Substitutions in a nanobody against a phage head-tail adaptor

The target is a phage head-tail adaptor: MRAGLLTEPVTFKRATITKNEYGQEVTYWENYIITRGNVKYNTGNRAIENQEIINTYTVIFTVRSYHKIDESMRVLYNKRLYRILSINEDRQSTTIIGELINE

The starting nanobody, numbered sequentially along its chain: EVQLVESGGGLVQPGGSLTLSCAASGFTFSIFLTAWYRQAPGKKRELVAGIGSNGNPIYDDSVKGRFTISRDNAKNSVYLQMNSLRAEDTAVYYCARLYLDDDGGFHGVWGQGTLVTVSS

Modelled complex:
Amino acid sequence: MRAGLLTEPVTFKRATITKNEYGQEVTYWENYIITRGNVKYNTGNRAIENQEIINTYTVIFTVRSYHKIDESMRVLYNKRLYRILSINEDRQSTTIIGELINE
Amino acid sequence: EVQLVESGGGLVQPGGSLTLSCAASGFTFSIFLTAWYRQAPGKKRELVAGIGSNGNPIYDDSVKGRFTISRDNAKNSVYLQMNSLRAEDTAVYYCARLYLDDDGGFHGVWGQGTLVTVSS
């Protein structure tokens, strides 16, 4: 893996349950790992209405393998939040497929 | 190159079961994720279940405990076992596969969709 290709700021967030000033439980997505990675956008398409959404809103994030990442986390990149769909680890890098959460 | 064929949709009564299949043909070098999505009329597409190259499944909370995704690498196929079906599961179900080509391009391939209707 080419370390010089890990240039994009990428943040992994995890859910934390806290209470507001009224005692109500709220979920916050806190920054957990702030790092740099490579980002690839899905370039394949079928021009069918609903299938265009997955091709447009899925990305691959590649980071160093020493980060401990799981599927319950979210990825923040370029002010967009992504759900983790899969994680594939090898010796030097971890590849994450993300799906844009926002409509 | 890669083509997906979905099957197994149909009409079923509430509480019933169906098995959806997604068979791929064509040569692919790497497949990172196979996922089932569904779209009901007038609603946005939503993830149902996925299974990555490492074999670990993910599920939307609305289907956990009722649906099971599995794969058969020898047949290049992924299955969605749907149990305890409810009217809100009525939708067109799409299979998607995400892969990298030899040049490192990231691609998605979709099936045509299979209709599941849960109605008494």

All structures here, and all verdicts on whether binding rises, falls or holds, are computed rather than measured.

Problem: What do F32L, L33M, N56R and L98F do to the starting nanobody, the first parent?

Solution: Computed binding stays about the same, so the parent is kept. The longer, positive R56 forms a salt bridge with target E71, which asparagine only grazed. The other three side chains remain hydrophobic and keep their partners, with L32 also reaching target N88. The contacts do not explain why these additions bring no gain.

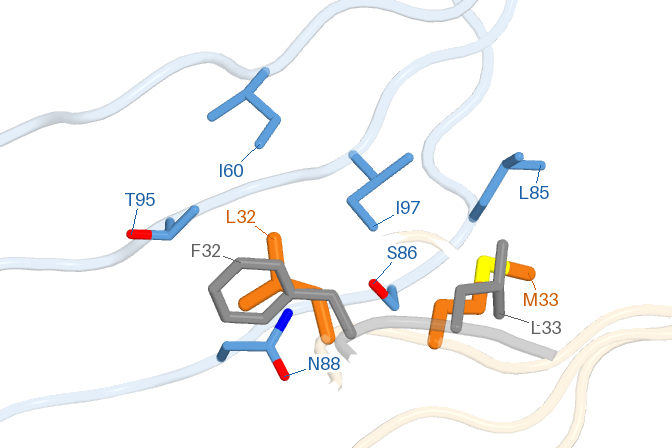
F32L and L33M near target I60, L85 and I97, with old side chains gray, new ones orange and target residues blue. Here and below, any dashes link polar atoms that lie close in one sampled model; only those that persist from model to model count as bonds in the text.

Problem: How does a variant with L33N, G52D and G108A fare?

Solution: It is far less likely to bind, by the model, and cannot be placed reliably. In the parent, L33 lies against target L85, S86 and I97. Polar asparagine may suit that largely hydrophobic patch poorly, and either glycine site may lack room for a side chain.

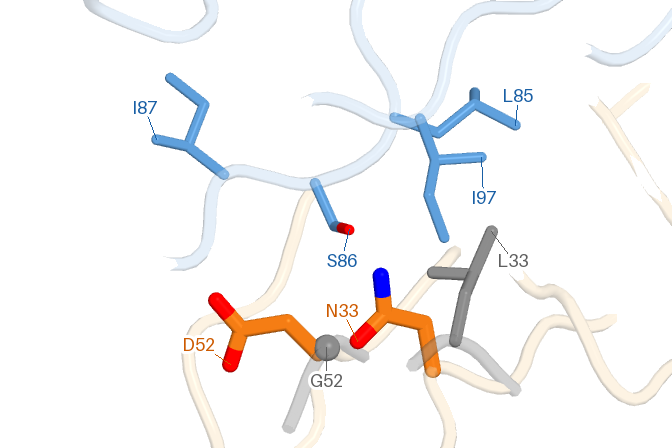
L33N and G52D laid onto the parent's pose, beside target L85, S86 and I87.

Problem: What follows from L33I, F106H and G108Q?

Solution: Computed binding drops sharply, leaving no trustworthy pose. The parent's F106, in CDR3, rests on target Y41, N42, T58, V59 and I60 while its backbone hydrogen-bonds to target T43. The smaller, more polar histidine may fill this site badly, though the other substitutions could share the blame.

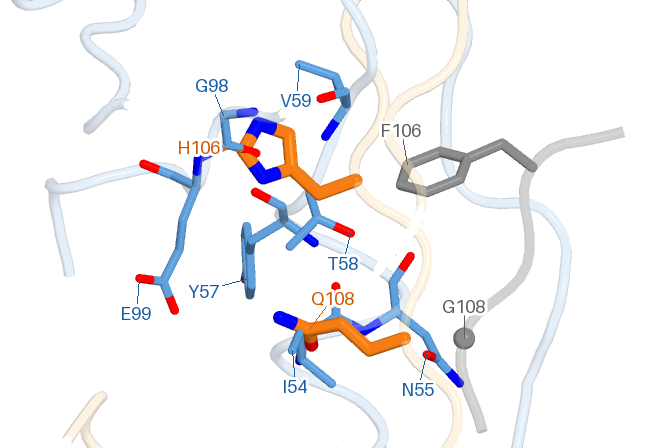
F106H and G108Q laid onto the parent's pose, near target I54, T58 and V59.

Problem: What happens with F32V, L33Y, L98V and L100W?

Solution: The variant is predicted to bind much worse, and its placement is uncertain. The original residues together cover target T58, I60, L85, S86 and I97. Shrinking two and enlarging two probably spoils the fit, even though the surface stays mostly hydrophobic.

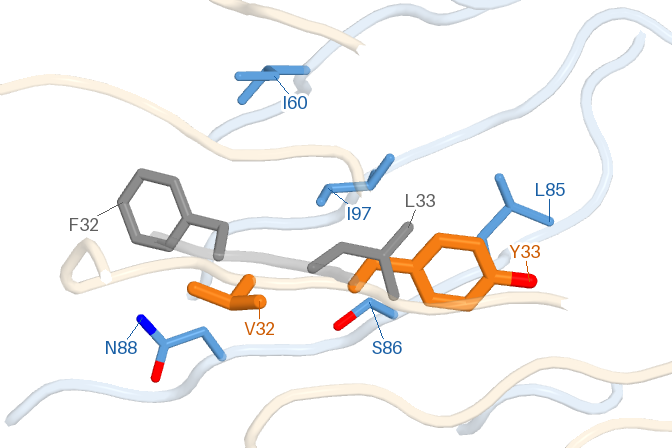
L33Y and F32V with target I60, L85 and I97.

Problem: How do F32L, L33Y, S53F and F106R compare with the parent?

Solution: By the model, binding becomes far less likely, with no dependable pose. Arginine puts a charge where the binder's F106 ring met target V59 and I60, a plausible cost. Added bulk at binder positions 33 and 53 may also interfere.

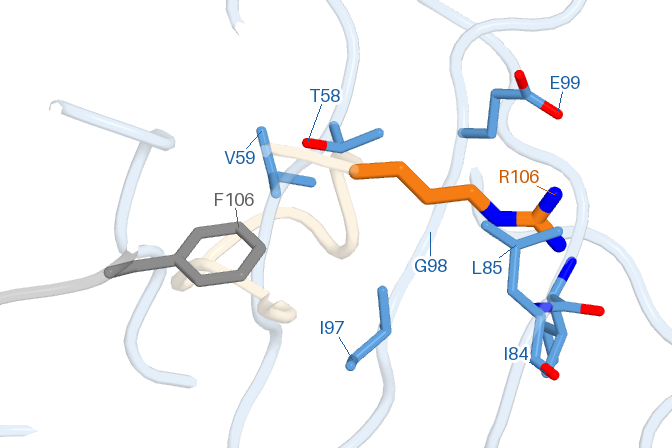
F106R laid onto the parent's pose, near target T58, V59 and I97.

Problem: What is the effect of N56R, I58T, L98F and H107N?

Solution: Computed binding goes up, and this variant becomes the parent. Binder R56 and the smaller, polar T58 both lie against target E71, and the latter keeps isoleucine's contact with target L85. Binder F98 touches target T58 but no longer I97, while N107 only skims the loop where histidine met target G44. Since N56R and L98F also appeared in the neutral first variant, I58T or H107N may matter, but neither is isolated.

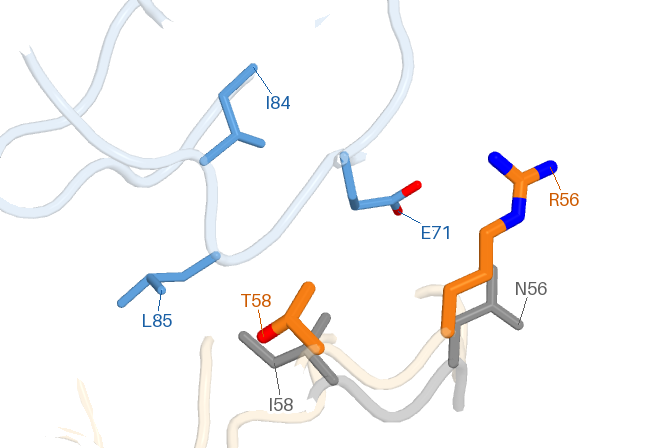
I58T and N56R with target E71, I84 and L85.

Problem: How does this parent respond to S30N, L33M and G108S?

Solution: The variant is predicted to bind worse. Binder S108 gains hydrogen bonds to target N42 and N45, but M33 lacks leucine's contact with target I97. The pose shifts, bringing binder F32 onto the target and taking R56 off target E71. The new contacts apparently do not repay the losses.

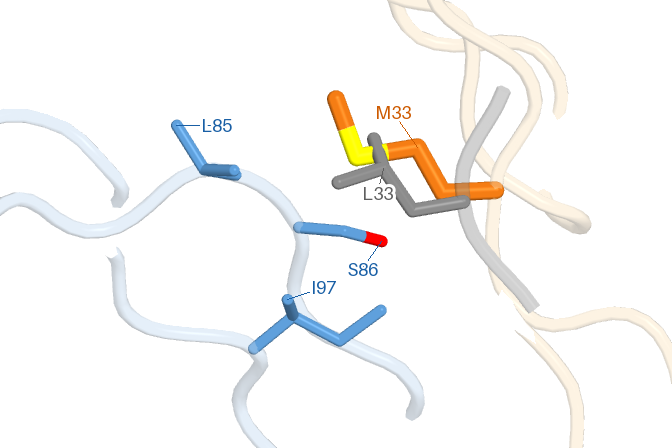
L33M with target L85, S86 and I97.

Problem: What comes of S53N, F98V, L100W and F106I?

Solution: Computed binding falls steeply, and no reliable pose emerges. In the parent, F98 meets target T58, and both L100 and F106 meet target I60. Trading two flat rings for smaller, branched side chains may leave gaps that tryptophan cannot fill from its position.

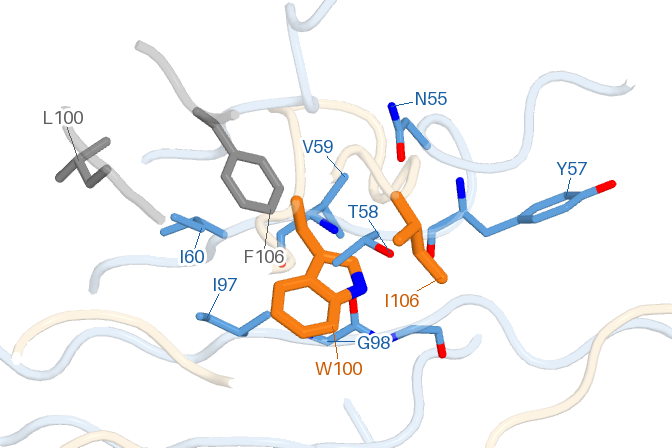
F106I and L100W laid onto the parent's pose, near target T58, V59 and I60.

Problem: What do F32L, S53N and G108T do together?

Solution: The variant is predicted to bind much better and becomes the parent. Binder L32 settles against target I97, which phenylalanine only brushed, and T108 hydrogen-bonds to target N42, which glycine scarcely reached. Hydrogen bonds also appear from binder T58 to the target's L85 backbone and from binder N107 to target T43. However, N53 gives up serine's hydrogen bond to target N88, and binder I31 and L100 lose their packing. Leucine may fit the hydrophobic strand better while threonine steadies CDR3, but the credit belongs to the set.

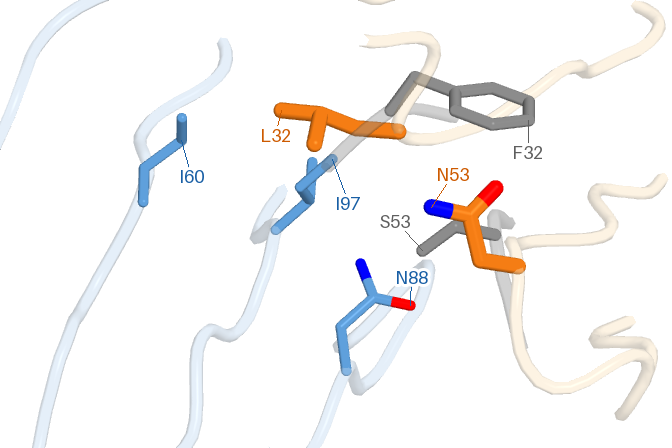
F32L and S53N with target I60, N88 and I97.

Problem: Where do I31V, L33F, G52S and D102S lead?

Solution: Computed binding is essentially unchanged, and the parent stays. Binder F33 keeps leucine's contacts with target L85 and I97 and adds S86, suggesting room for a nonpolar ring. Binder S52 touches only lightly, positions 31 and 102 make no lasting contact before or after, and N54 loses its hydrogen bond to the target's I87 backbone. Gains and losses may cancel.

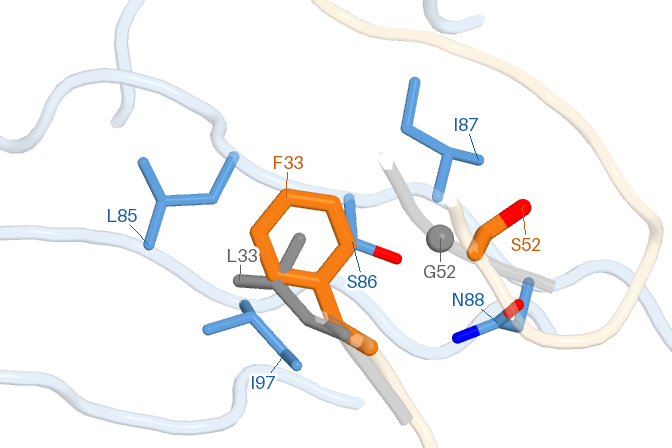
L33F and G52S with target L85, S86, I87 and I97.

Problem: How does the combination I31V, L33Y, F98Y and T108S perform?

Solution: It is much less likely to bind, by the model. Both tyrosines keep and extend the earlier contacts, and S108 still hydrogen-bonds to target N42. The losses lie elsewhere: binder L47 leaves target L85, binder T58 loses its bond to that residue's backbone, and binder D60 loses its salt bridge with target R83. The bulkier tyrosines may hold these neighbors away.

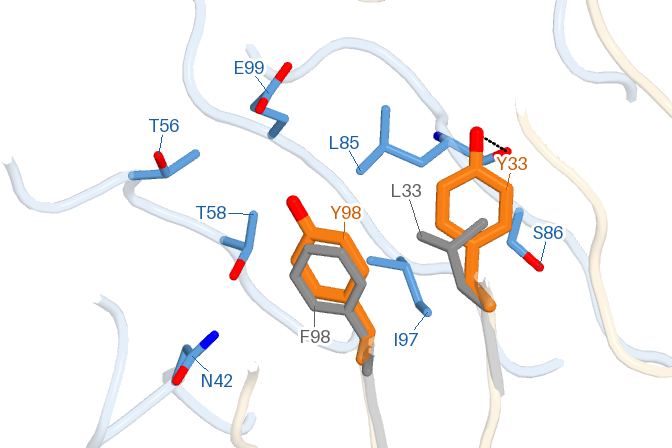
F98Y and L33Y with target T58, L85 and I97.

Problem: What results from G52S, T58Y, G104L and F106L?

Solution: Predicted binding is far worse, with no convincing placement. In the parent, T58 hydrogen-bonds to the target's L85 backbone and the G104 backbone to target K40. Large side chains could disturb both, and leucine probably cannot cover the broad site under binder F106.

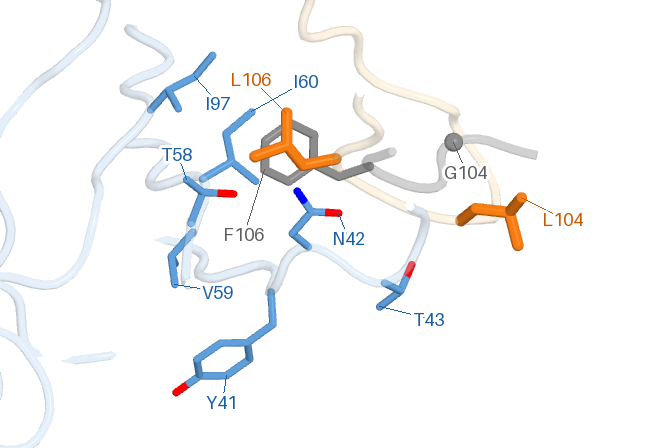
F106L and G104L with target Y41, T43, T58 and I60.

Problem: What changes with L32G, R56Y, F98Y and N107R?

Solution: Computed binding goes down a long way. Binder G32 has no side chain to lay against target I97. Binder Y56 still touches target E71 but lacks the charge for a salt bridge, and R107 loses asparagine's hydrogen bond to target T43. Binder Y98 stays on target T58, though its added hydroxyl may carry a cost too.

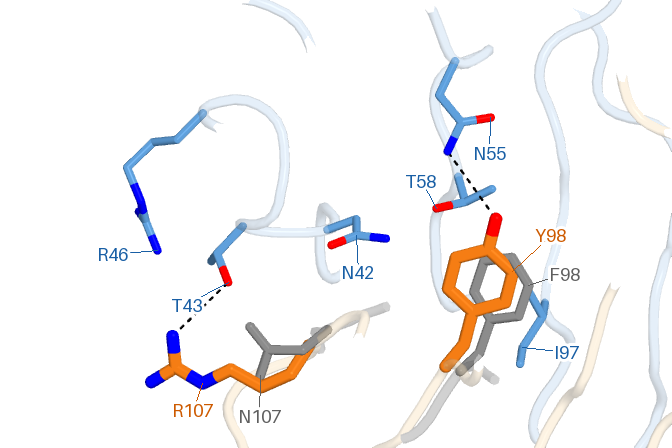
F98Y and N107R with target N42, T43 and T58.

Problem: How do L33M, G52N, N107F and T108S affect the parent?

Solution: The model rates this variant less likely to bind. Binder M33 and S108 preserve the earlier contacts, but F107 trades a hydrogen bond to target T43 for packing against target R46. Binder N52 takes over the bond to the target's I87 backbone from N54. The pose shifts, and framework residues Y37 and L47 lose packing on target E99 and L85, which may outweigh the gains.

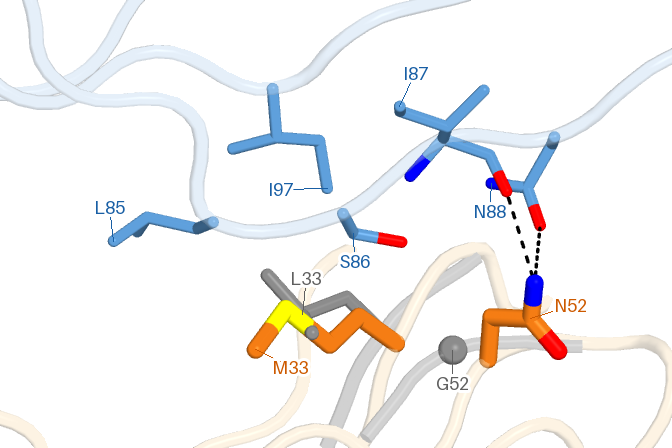
L33M and G52N with target L85, S86, I87 and I97.

Problem: What is the outcome of N54G, T58M and N107Y?

Solution: The variant is predicted to bind worse. The replaced residues hydrogen-bonded to the target's I87 backbone, L85 backbone and T43, respectively. Binder G54 now makes no stable contact, while M58 and Y107 offer only packing. Short polar side chains seem to suit these sites, and new bonds to target G44 and N45 apparently do not compensate.

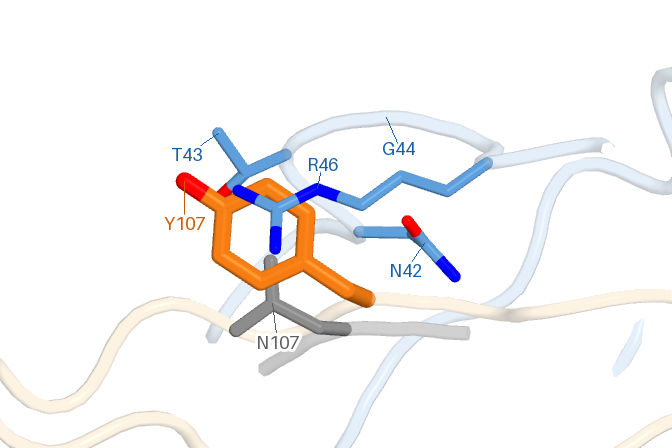
N107Y with target N42, T43, G44 and R46.

Problem: How does a variant carrying R56S, T58Q and G104K compare?

Solution: Computed binding goes down. Short, neutral S56 loses the salt bridge to target E71. Binder Q58 bonds to the target backbone at I84 instead of L85, and the backbone of binder residue 104 switches from target K40 to T43. The lost charge pair is a plausible cause, though it is not tested alone.

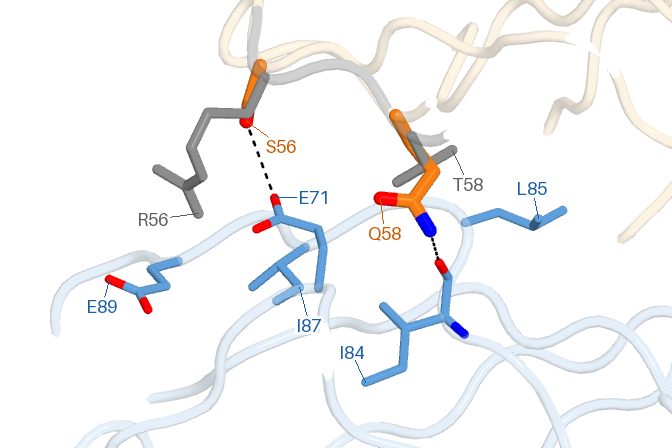
T58Q and R56S with target E71, I84 and L85.

The best design overall is the ninth variant, which carries F32L, S53N, N56R, I58T, L98F, H107N and G108T and is predicted to bind much better than the start.

Its sequence: EVQLVESGGGLVQPGGSLTLSCAASGFTFSILLTAWYRQAPGKKRELVAGIGNNGRPTYDDSVKGRFTISRDNAKNSVYLQMNSLRAEDTAVYYCARFYLDDDGGFNTVWGQGTLVTVSS

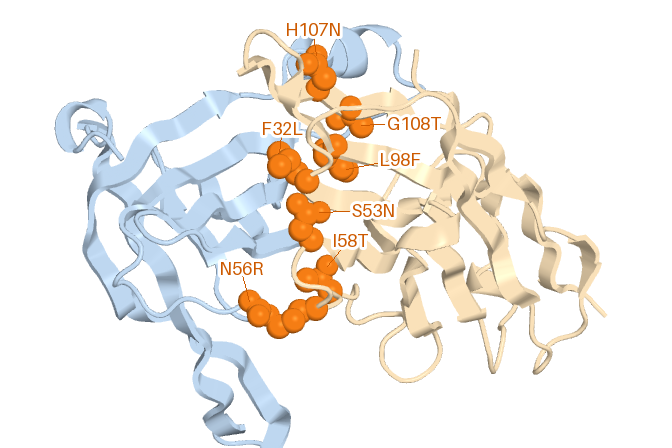
The final complex, with the target pale blue, the binder pale orange and side chains that differ from the start as orange spheres.

The predictions favor a binder that covers the target's hydrophobic strands with nonpolar side chains: leucine at 32 against target I97, leucine or perhaps phenylalanine at 33 against target L85 and I97, and phenylalanine at 98 against target T58. Binder F106 makes the broadest contact, spanning target K40 to T43, T58 to I60, and I97.

Around this core they favor short hydrogen-bonding residues: binder N54 and T58 for the target backbone at I87 and L85, and binder N107 and T108 for target T43 and N42. Binder R56 and D60 complement the charges of target E71 and R83, while framework Y37, L47 and W110 rest on target E99, L85 and I54.

The predictions argue against replacing binder F106, placing tyrosine at 33 or 98, pairing valine at 98 with tryptophan at 100, or trading the polar contacts for bulk. Because every variant combined several substitutions, these are patterns across variants rather than isolated effects.